Side-chain replacements in a nanobody directed at ribonuclease P protein component

The target is ribonuclease P protein component, with the sequence: MLPAANRMRRSDEFARTFRRGTRRGTRRLVVHAATTDAGEPPRVGFVVSKAVGGAVVRNRVKRRLRAVLMHRVTDLLPGTLVVVRALPPSANATSAELERDVDGSLTSLGLRAKVVPAR

The starting nanobody, numbered sequentially along its chain, is: EVQLVESGGGLVQAGGSLRLFCAASGFTVSSYSMAWLRQAPGKRREWVALISSKGRKTYAKSVKDRFTISRDNAKNTVSLQMNSLKPEDTAIYFCAKVEYEVALPKLSWGQGTQVTVSS

Predicted complex (target, then binder):
């Protein structure tokens, strides 16, 4: 479970992320990112529409995405807002596929800092 | 040109202390958010501490109350005082300039300095 301080709950934060943010995605999901106040902890939200499936399917997809983001929140700088929006193909995706999708999208957004080899 | 040079890393026994320094050129450190990040072998990079342009300090949970970020505007440097070091703190530590763009933060990195904490 994501720590409470890292959970996006307010609709205005979701709206800000969609309106002021940028996005990168795969066939199965889109990651939206935006900035807020540098003094605020990073916050992560999830959107799984009815198009993904019935309630059981949607809850399973959300749970899997939440688990993936739980281990990535430490990669996010303070003042970062992230919303993961699941698309219909996510209904049949494995956890490994969702993990790869999220990691690739975060990397494309520049939200996973590149490893700089020590010299 | 923006340059960041980290120093002060080394080998230290668990429970010990180190102070890292970041010398900045090409910009004024007080005009930006400045951060320390670290990357341990086999792990993803994580932020450690951030000082905002207004001087607000924020710390990752794993280092809170042990590490202190500071800024010296006259010398144009940022430092990280690390107390009560643990083997888990072993990593390459990076200084970063953080620009909060409209959509995403932009980071400029130094080369890093190695910190090794022996048990």
């Amino acid at each position: 479970m994501l720590p409470a301080a890292n959970r996006m709950r307010r609709s205005d934060e979701f709206a800000r992320t969609f309106r002021r943010g940028t996005r990168r995605g795969t066939r199965r999901l889109v990651v939206h990112a935006a900035t807020t106040d540098a003094g605020e902890p990073p916050r992560v939200g999830f959107v799984v529409s009815k198009a993904v499936g019935g309630a059981v399917v949607r809850n399973r997809v959300k749970r899997r995405l939440r688990a993936v983001l739980m281990h990535r929140v430490t990669d996010l700088l303070p003042g970062t807002l992230v919303v993961v929006r699941a698309l219909p193909p996510s209904a049949n995706a494995t956890s490994a596929e969702l993990e790869r999708d999220v990691d690739g999208s975060l990397t494309s957004l520049g939200l996973r800092a590149k490893v700089v080899p020590a010299r | 040109e923006v340059q960041l040079v980290e120093s002060g890393g080394g080998l230290v026994q668990a429970g010990g202390s180190l102070r890292l320094f970041c010398a900045a050129s090409g910009f004024t450190v007080s005009s930006y958010s400045m951060a320390w990040l670290r990357q341990a072998p086999g792990k993803r990079r994580e932020w450690v501490a951030l000082i905002s342009s207004k001087g607000r300090k924020t710390y990752a949970k794993s280092v809170k109350d042990r590490f202190t970020i500071s800024r010296d505007n006259a010398k144009n440097t940022v430092s990280l005082q690390m107390n009560s070091l643990k083997p888990e703190d072993t990593a390459i530590y990076f200084c970063a300039k953080v620009e909060y763009e409209v959509a995403l933060p932009k980071l400029s990195w130094g080369q890093g300095t190695q910190v090794t904490v022996s048990s």

All structures and binding outcomes described here are computed predictions, and none comes from an assay.

Trial 1 makes the replacement Y100F in CDR3, and predicted affinity decreases. In the starting design, Y100 lies against target T35, A38, P78 and G79 and hydrogen-bonds to the P78 backbone. Phenylalanine keeps the ring but lacks the hydroxyl, and the variant cannot be placed reliably on the target, which suggests that this bond helps anchor the loop. The starting design remains the parent, the best design so far and the basis of the next trial.

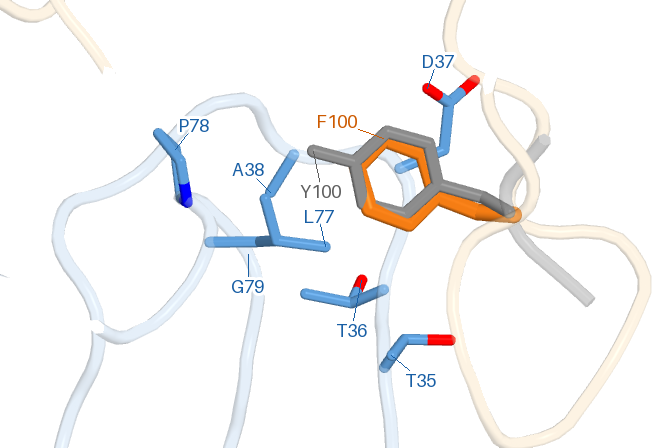
Y100F near target T35, A38, P78 and G79, with the old side chain gray, the new one orange and target residues blue. In every panel, a dashed line is a polar contact in that particular model; the text counts only contacts that most of the models share.

Trial 2 combines R56K+E101T, and the predicted effect is positive. In CDR2, lysine still touches target G39 but lacks arginine's hydrogen bond to its backbone. In CDR3, residue 101 bonds to target T35 through its main chain, so threonine preserves that link. Framework Q39 loses contact with target V115. These contacts do not explain the gain, and neither replacement can be credited alone. Both are carried forward.

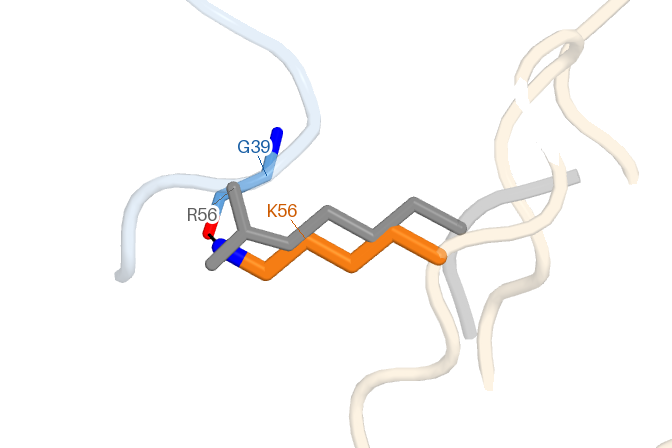
R56K beside target G39.

Trial 3 introduces S33R in CDR1, and the variant is expected to be a much weaker binder. The small serine only grazes target A38, and with arginine no dependable binding geometry emerges. A long, charged side chain may be hard to accommodate beside the target loop that binder Y100 also contacts.

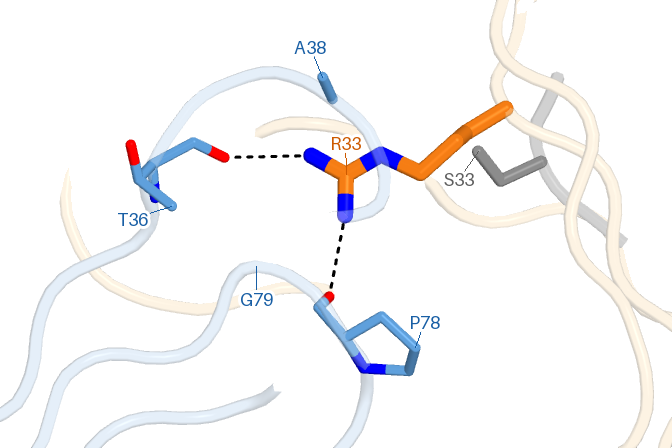
S33R near target T36, A38, P78 and G79.

Trial 4 tests A103G+P105L, and predicted affinity decreases sharply. In the parent, A103 shares a main-chain hydrogen bond with target T35, while P105 rests on target L77. The variant's position on the target is uncertain. Adding glycine and removing proline both free the backbone, so CDR3 may lose the shape that presents these contacts.

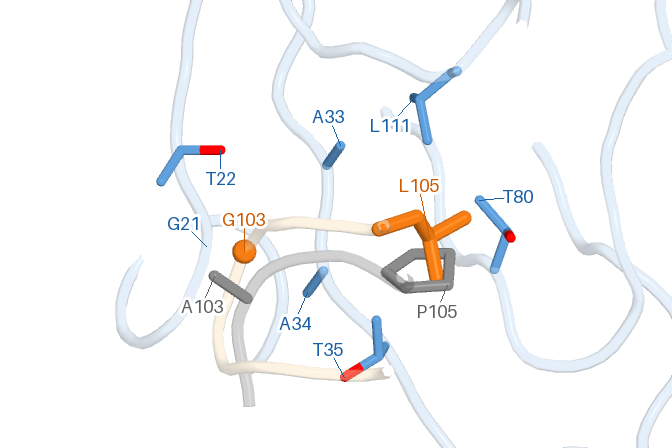
A103G+P105L among target G21, T22, A33, T35 and L111.

With V102E+L107M in trial 5, the predicted effect is negative. E102 forms a salt bridge with target R20, but the main-chain hydrogen bonds that V102 makes with target T35 disappear. M107 keeps leucine's contact with target L77. Elsewhere, binder P105 gains contact with target T35, and framework R44 approaches the similarly charged target R72. The salt bridge may be a poor exchange for the backbone pairing, although the two replacements are not separated.

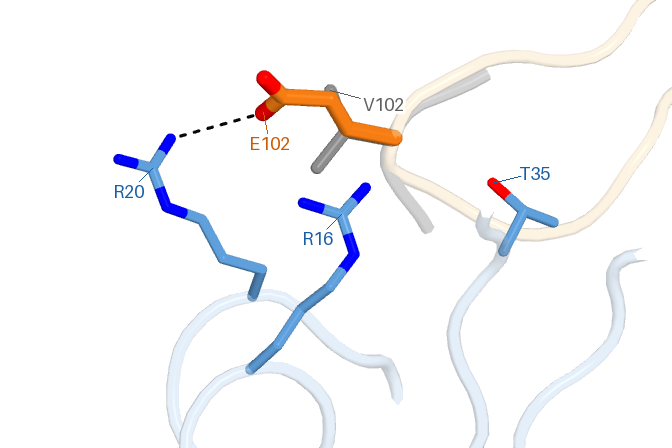
V102E near target R16, R20 and T35.

Trial 6 makes Y100W, and predicted affinity decreases greatly. The parent's tyrosine fits against target T35, A38 and G79 while bonding to the P78 backbone, whereas tryptophan yields no trustworthy model of the complex. Its ring is larger and its hydrogen-bond donor sits elsewhere, so aromatic character alone appears insufficient here.

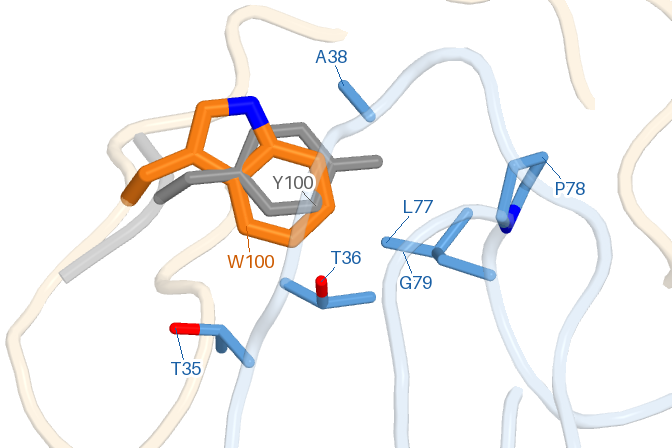
Y100W with target T35, A38, P78 and G79.

Trial 7 joins S33I+V98G+Y100Q, with a strongly negative predicted effect. In the parent, S33 is marginally in contact with target A38, V98 touches target L77, and Y100 bonds to the target P78 backbone. The variant has no well-defined placement. Losing both the valine side chain and the tyrosine ring plausibly removes useful nonpolar surface, but the share of each replacement is unknown.

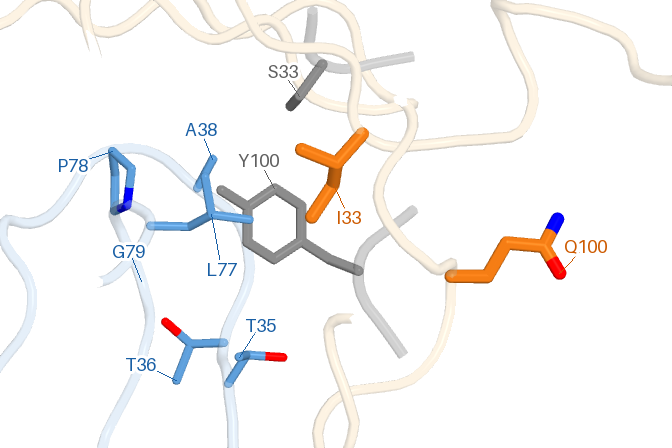
S33I+Y100Q near target T35, A38, L77 and P78.

In trial 8, L50F+T58Y+P105T is expected to give a much weaker binder. CDR2 residues L50 and T58 both meet target P78, and binder P105 meets the adjacent L77. The new contacts cannot be assigned with confidence. Two added rings might crowd target P78, or threonine might fail to hold the CDR3 shape set by proline.

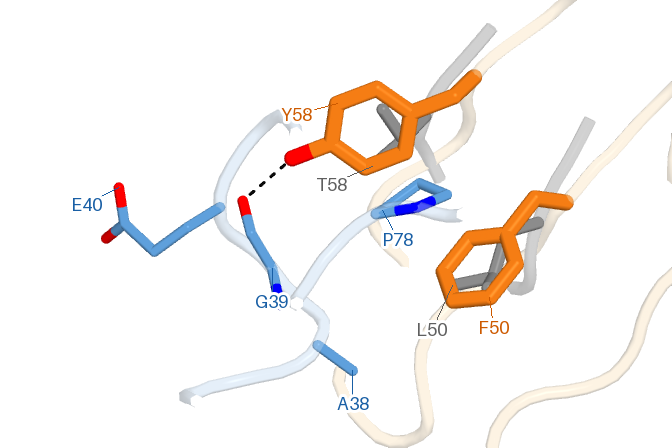
L50F+T58Y near target A38, G39, E40 and P78.

Trial 9 pairs A103L+L107F, and predicted affinity decreases markedly. The parent uses the A103 backbone to bond with target T35 and the L107 side chain to cover target L77. Both replacements add hydrophobic bulk, and the variant lacks a credible bound arrangement. Limited room at one or both sites is a possible cause.

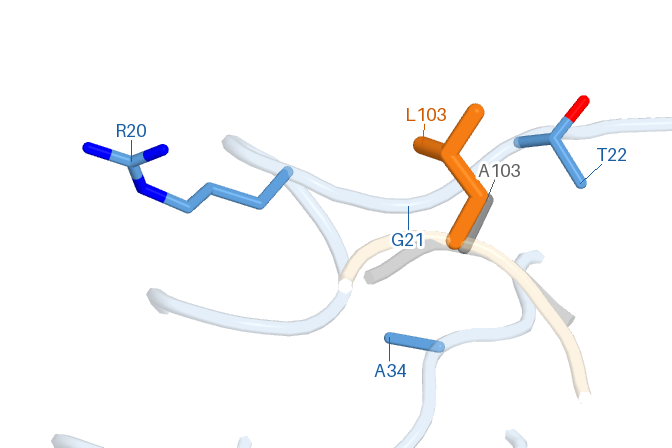
A103L beside target R20, G21, T22 and A34.

Trial 10 introduces V102P, and predicted affinity is essentially unchanged. Proline retains valine's main-chain hydrogen bonds with target T35, although neighboring binder A103 loses its own. Because proline has no amide hydrogen to donate, its tolerance suggests that position 102 works through its carbonyl. The parent keeps valine.

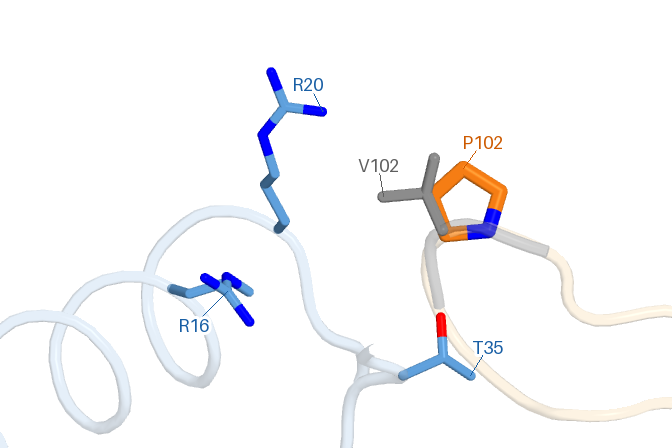
V102P near target R16, R20 and T35.

For Y100L in trial 11, the predicted effect is strongly negative. Leucine can reproduce neither the flat ring lying on target T35, A38 and G79 nor the hydroxyl bond to the P78 backbone, and the binding mode becomes uncertain. Of the single replacements here, phenylalanine costs less against its parent than tryptophan or leucine, suggesting that ring shape and hydroxyl both contribute.

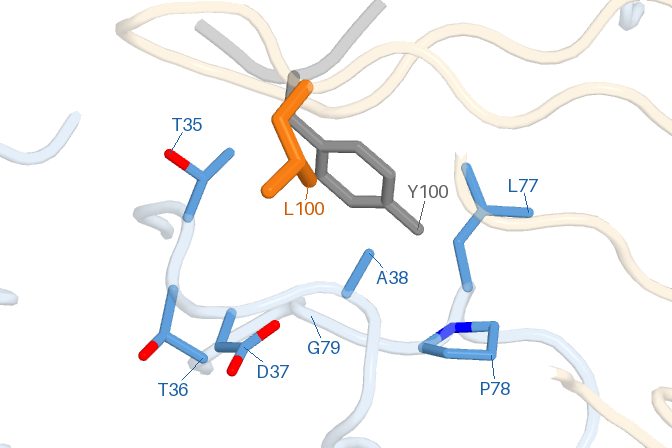
Y100L with target T35, A38, P78 and G79.

Trial 12 combines T58F+V102P+K106F, and the variant is expected to be a stronger binder. Where T58 touches only target P78, F58 also reaches A38 and G39, whose small side chains leave backbone accessible to a flat ring. P102 keeps the bonds to target T35, and residue 106 has no persistent target contact before or after. Binder A103 switches its backbone partner from target T35 to A34. In the framework, R44 gains contact with target A113, and W47 gains a bond to the target T74 backbone. The broader reach of F58 is a plausible contributor, but it is not isolated. All three replacements enter the parent.

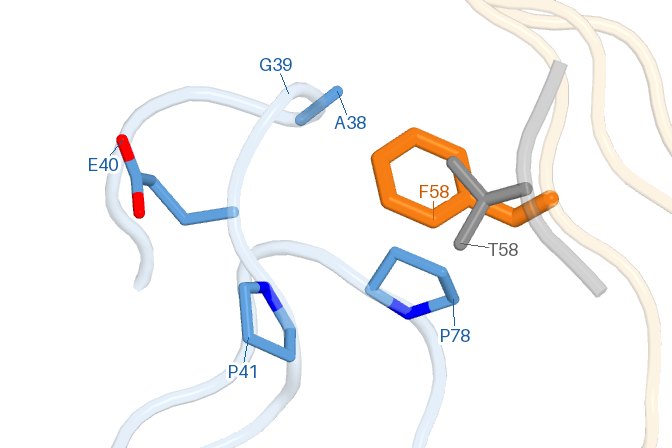
T58F beside target A38, G39, E40 and P78.

Trial 13 makes P105A, and predicted affinity decreases steeply. Proline sits against target L77 and L111, whereas alanine only brushes target T35, L77 and V116. The nanobody shifts, R44 loses its bond to target A113 and its contact with V115, and binder Y100 leaves target G79. Proline probably both fills a hydrophobic site and stiffens CDR3, which would also fit the earlier losses involving leucine and threonine here.

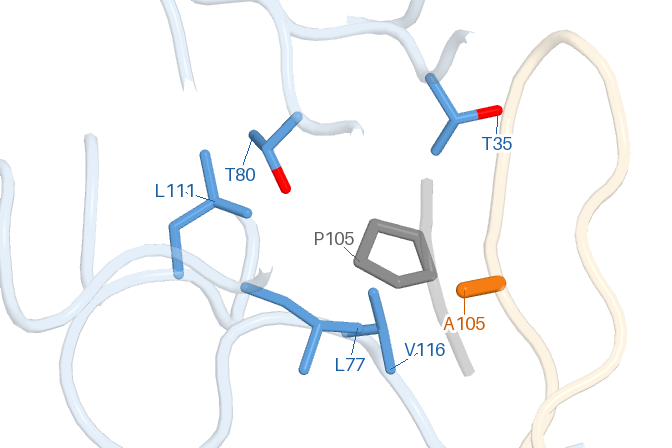
P105A among target T35, L77, L111 and V116.

Trial 14 tests A103L+P105S, and the predicted effect is strongly negative. The parent's A103 lies close to target G21 and T22 and bonds to A34, while its P105 contacts target L77 and L111. No reliable complex is obtained for the variant. Serine seems ill suited to those leucines, and leucine may be too large at 103, though losing proline could suffice to explain the result.

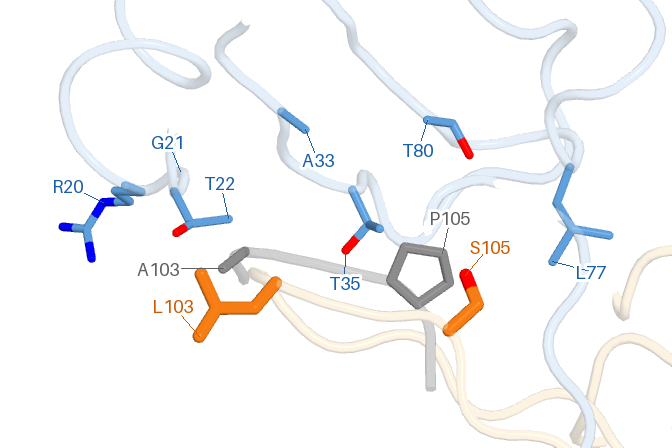
A103L+P105S near target G21, T22, T35 and L77.

With L104F in trial 15, the nanobody is expected to be a much weaker binder. Leucine contacts target T22, L109 and L111, of which phenylalanine retains only T22. The nanobody moves, bringing its W109 onto target V115, while its R44 loses packing against target R112 and A113 and the bond to A113. The site appears to suit a branched aliphatic side chain better than a rigid ring.

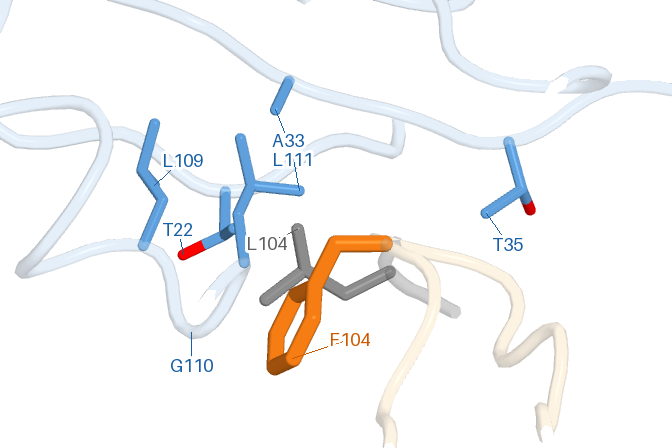
L104F among target T22, A33, L109 and L111.

Trial 16 introduces E99R in CDR3, and predicted affinity increases. Neither side chain makes lasting contact with the target, and binder A103 loses its backbone bond to target A34, so the contacts do not account for the gain. The charge reversal might act indirectly on the loop's conformation. R99 is carried forward.

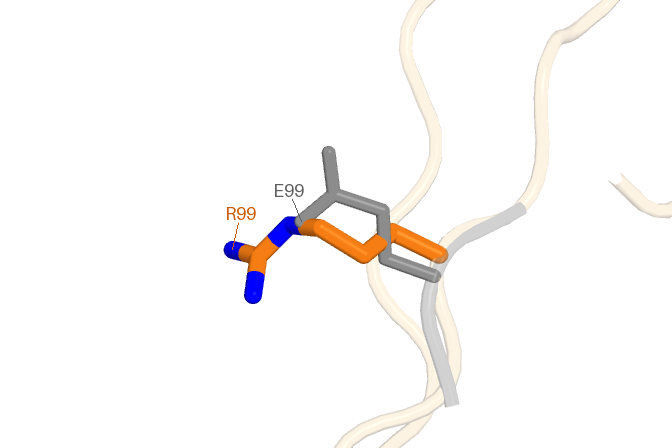
E99R, with no target residue near enough to be drawn.

Trial 17 joins V98T+L104R+L107R, and predicted affinity decreases greatly. In the parent, L104 touches target T22 and L111, L107 rests on target L77, and V98 lies at the edge of that same leucine. The variant cannot be positioned with any certainty. Placing charged groups against this largely nonpolar surface is a likely cost, although no replacement is tested alone.

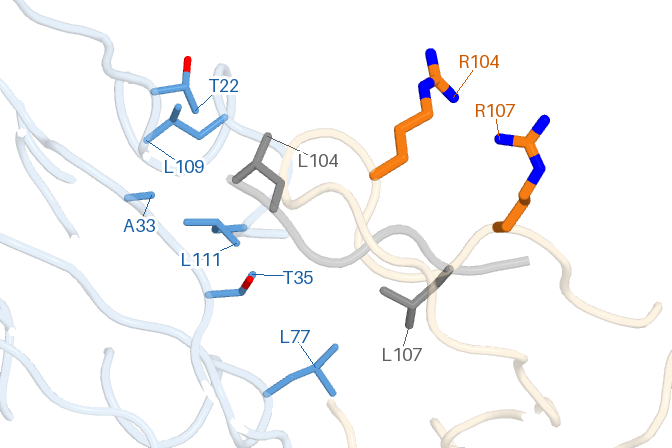
L104R+L107R overlaid on the parent's bound position, near target T22, L77, L109 and L111.

For F58T+P102W in trial 18, the predicted effect is strongly negative. Threonine keeps contact with target P78 but gives up G39. Tryptophan merely skims target R20, A34 and T35, without proline's backbone bonds to T35. Binder A103 also leaves target G21 and T22, while framework Q39 gains target V116. As in trial 5, a predicted loss accompanies broken pairing at 102, but removing the ring at 58 may matter too.

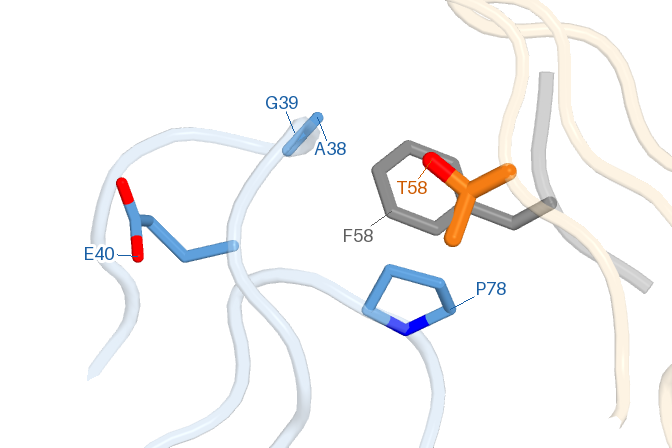
F58T beside target A38, G39, E40 and P78.

Trial 19 combines F58M+Y100E+L104D, giving what is expected to be a much weaker binder. Methionine preserves the contacts with target G39 and P78. E100 loses tyrosine's hold on target A38 and P78 and scarcely reaches T35, while D104 trades target T22 and L111 for a glancing contact with L109. The nanobody shifts, with T101 losing its bond to target T35 and P102 its backbone pairing there. New contacts form from binder P102 to target T22 and from binder F106 to target L111. The two acids seem the likelier cause, since both replace residues that cover nonpolar surface.

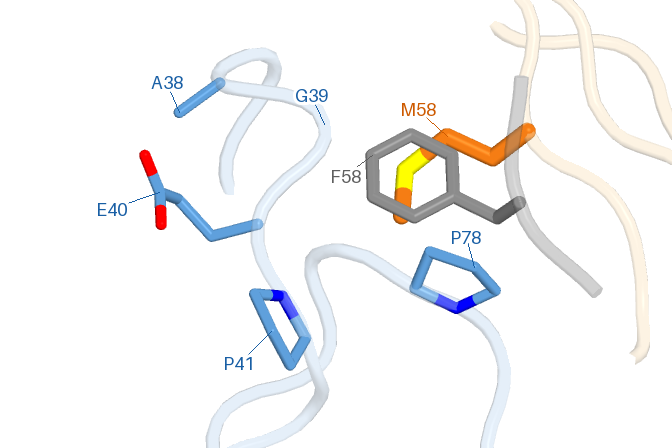
F58M beside target A38, G39, E40 and P78.

The best design overall comes from trial 16 and carries R56K+T58F+E99R+E101T+V102P+K106F. It is expected to be a much stronger binder than the starting nanobody, and its interface is modelled with moderate confidence.

Its sequence is: EVQLVESGGGLVQAGGSLRLFCAASGFTVSSYSMAWLRQAPGKRREWVALISSKGKKFYAKSVKDRFTISRDNAKNTVSLQMNSLKPEDTAIYFCAKVRYTPALPFLSWGQGTQVTVSS

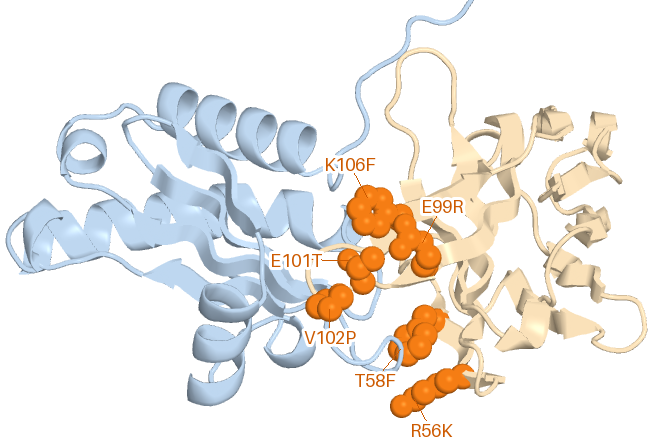
The whole final complex, with the target pale blue, the binder pale orange and side chains that differ from the start as orange spheres.

The predictions favor a binder whose CDR3 pairs through the backbone of residues 101 and 102 with target T35 and covers the nonpolar surface around target L77, P78 and L111. They prefer tyrosine at 100, leucine at 104 and proline at 105, each supported by single replacements. Valine and proline both suit 102. A small residue at 103 and leucine at 107 also appear favorable, on evidence from combined replacements only.

Outside CDR3, the favored design places W47, L50 and F58 around target P78, K56 on target G39, and R44 along target R112, A113 and V115. Arginine is preferred to glutamate at binder position 99, for reasons the contacts leave open. The predictions argue against arginine at 33, extra bulk at 102 to 104, charged groups in place of Y100, L104 or L107, and replacements that break the backbone pairing between residue 102 and target T35.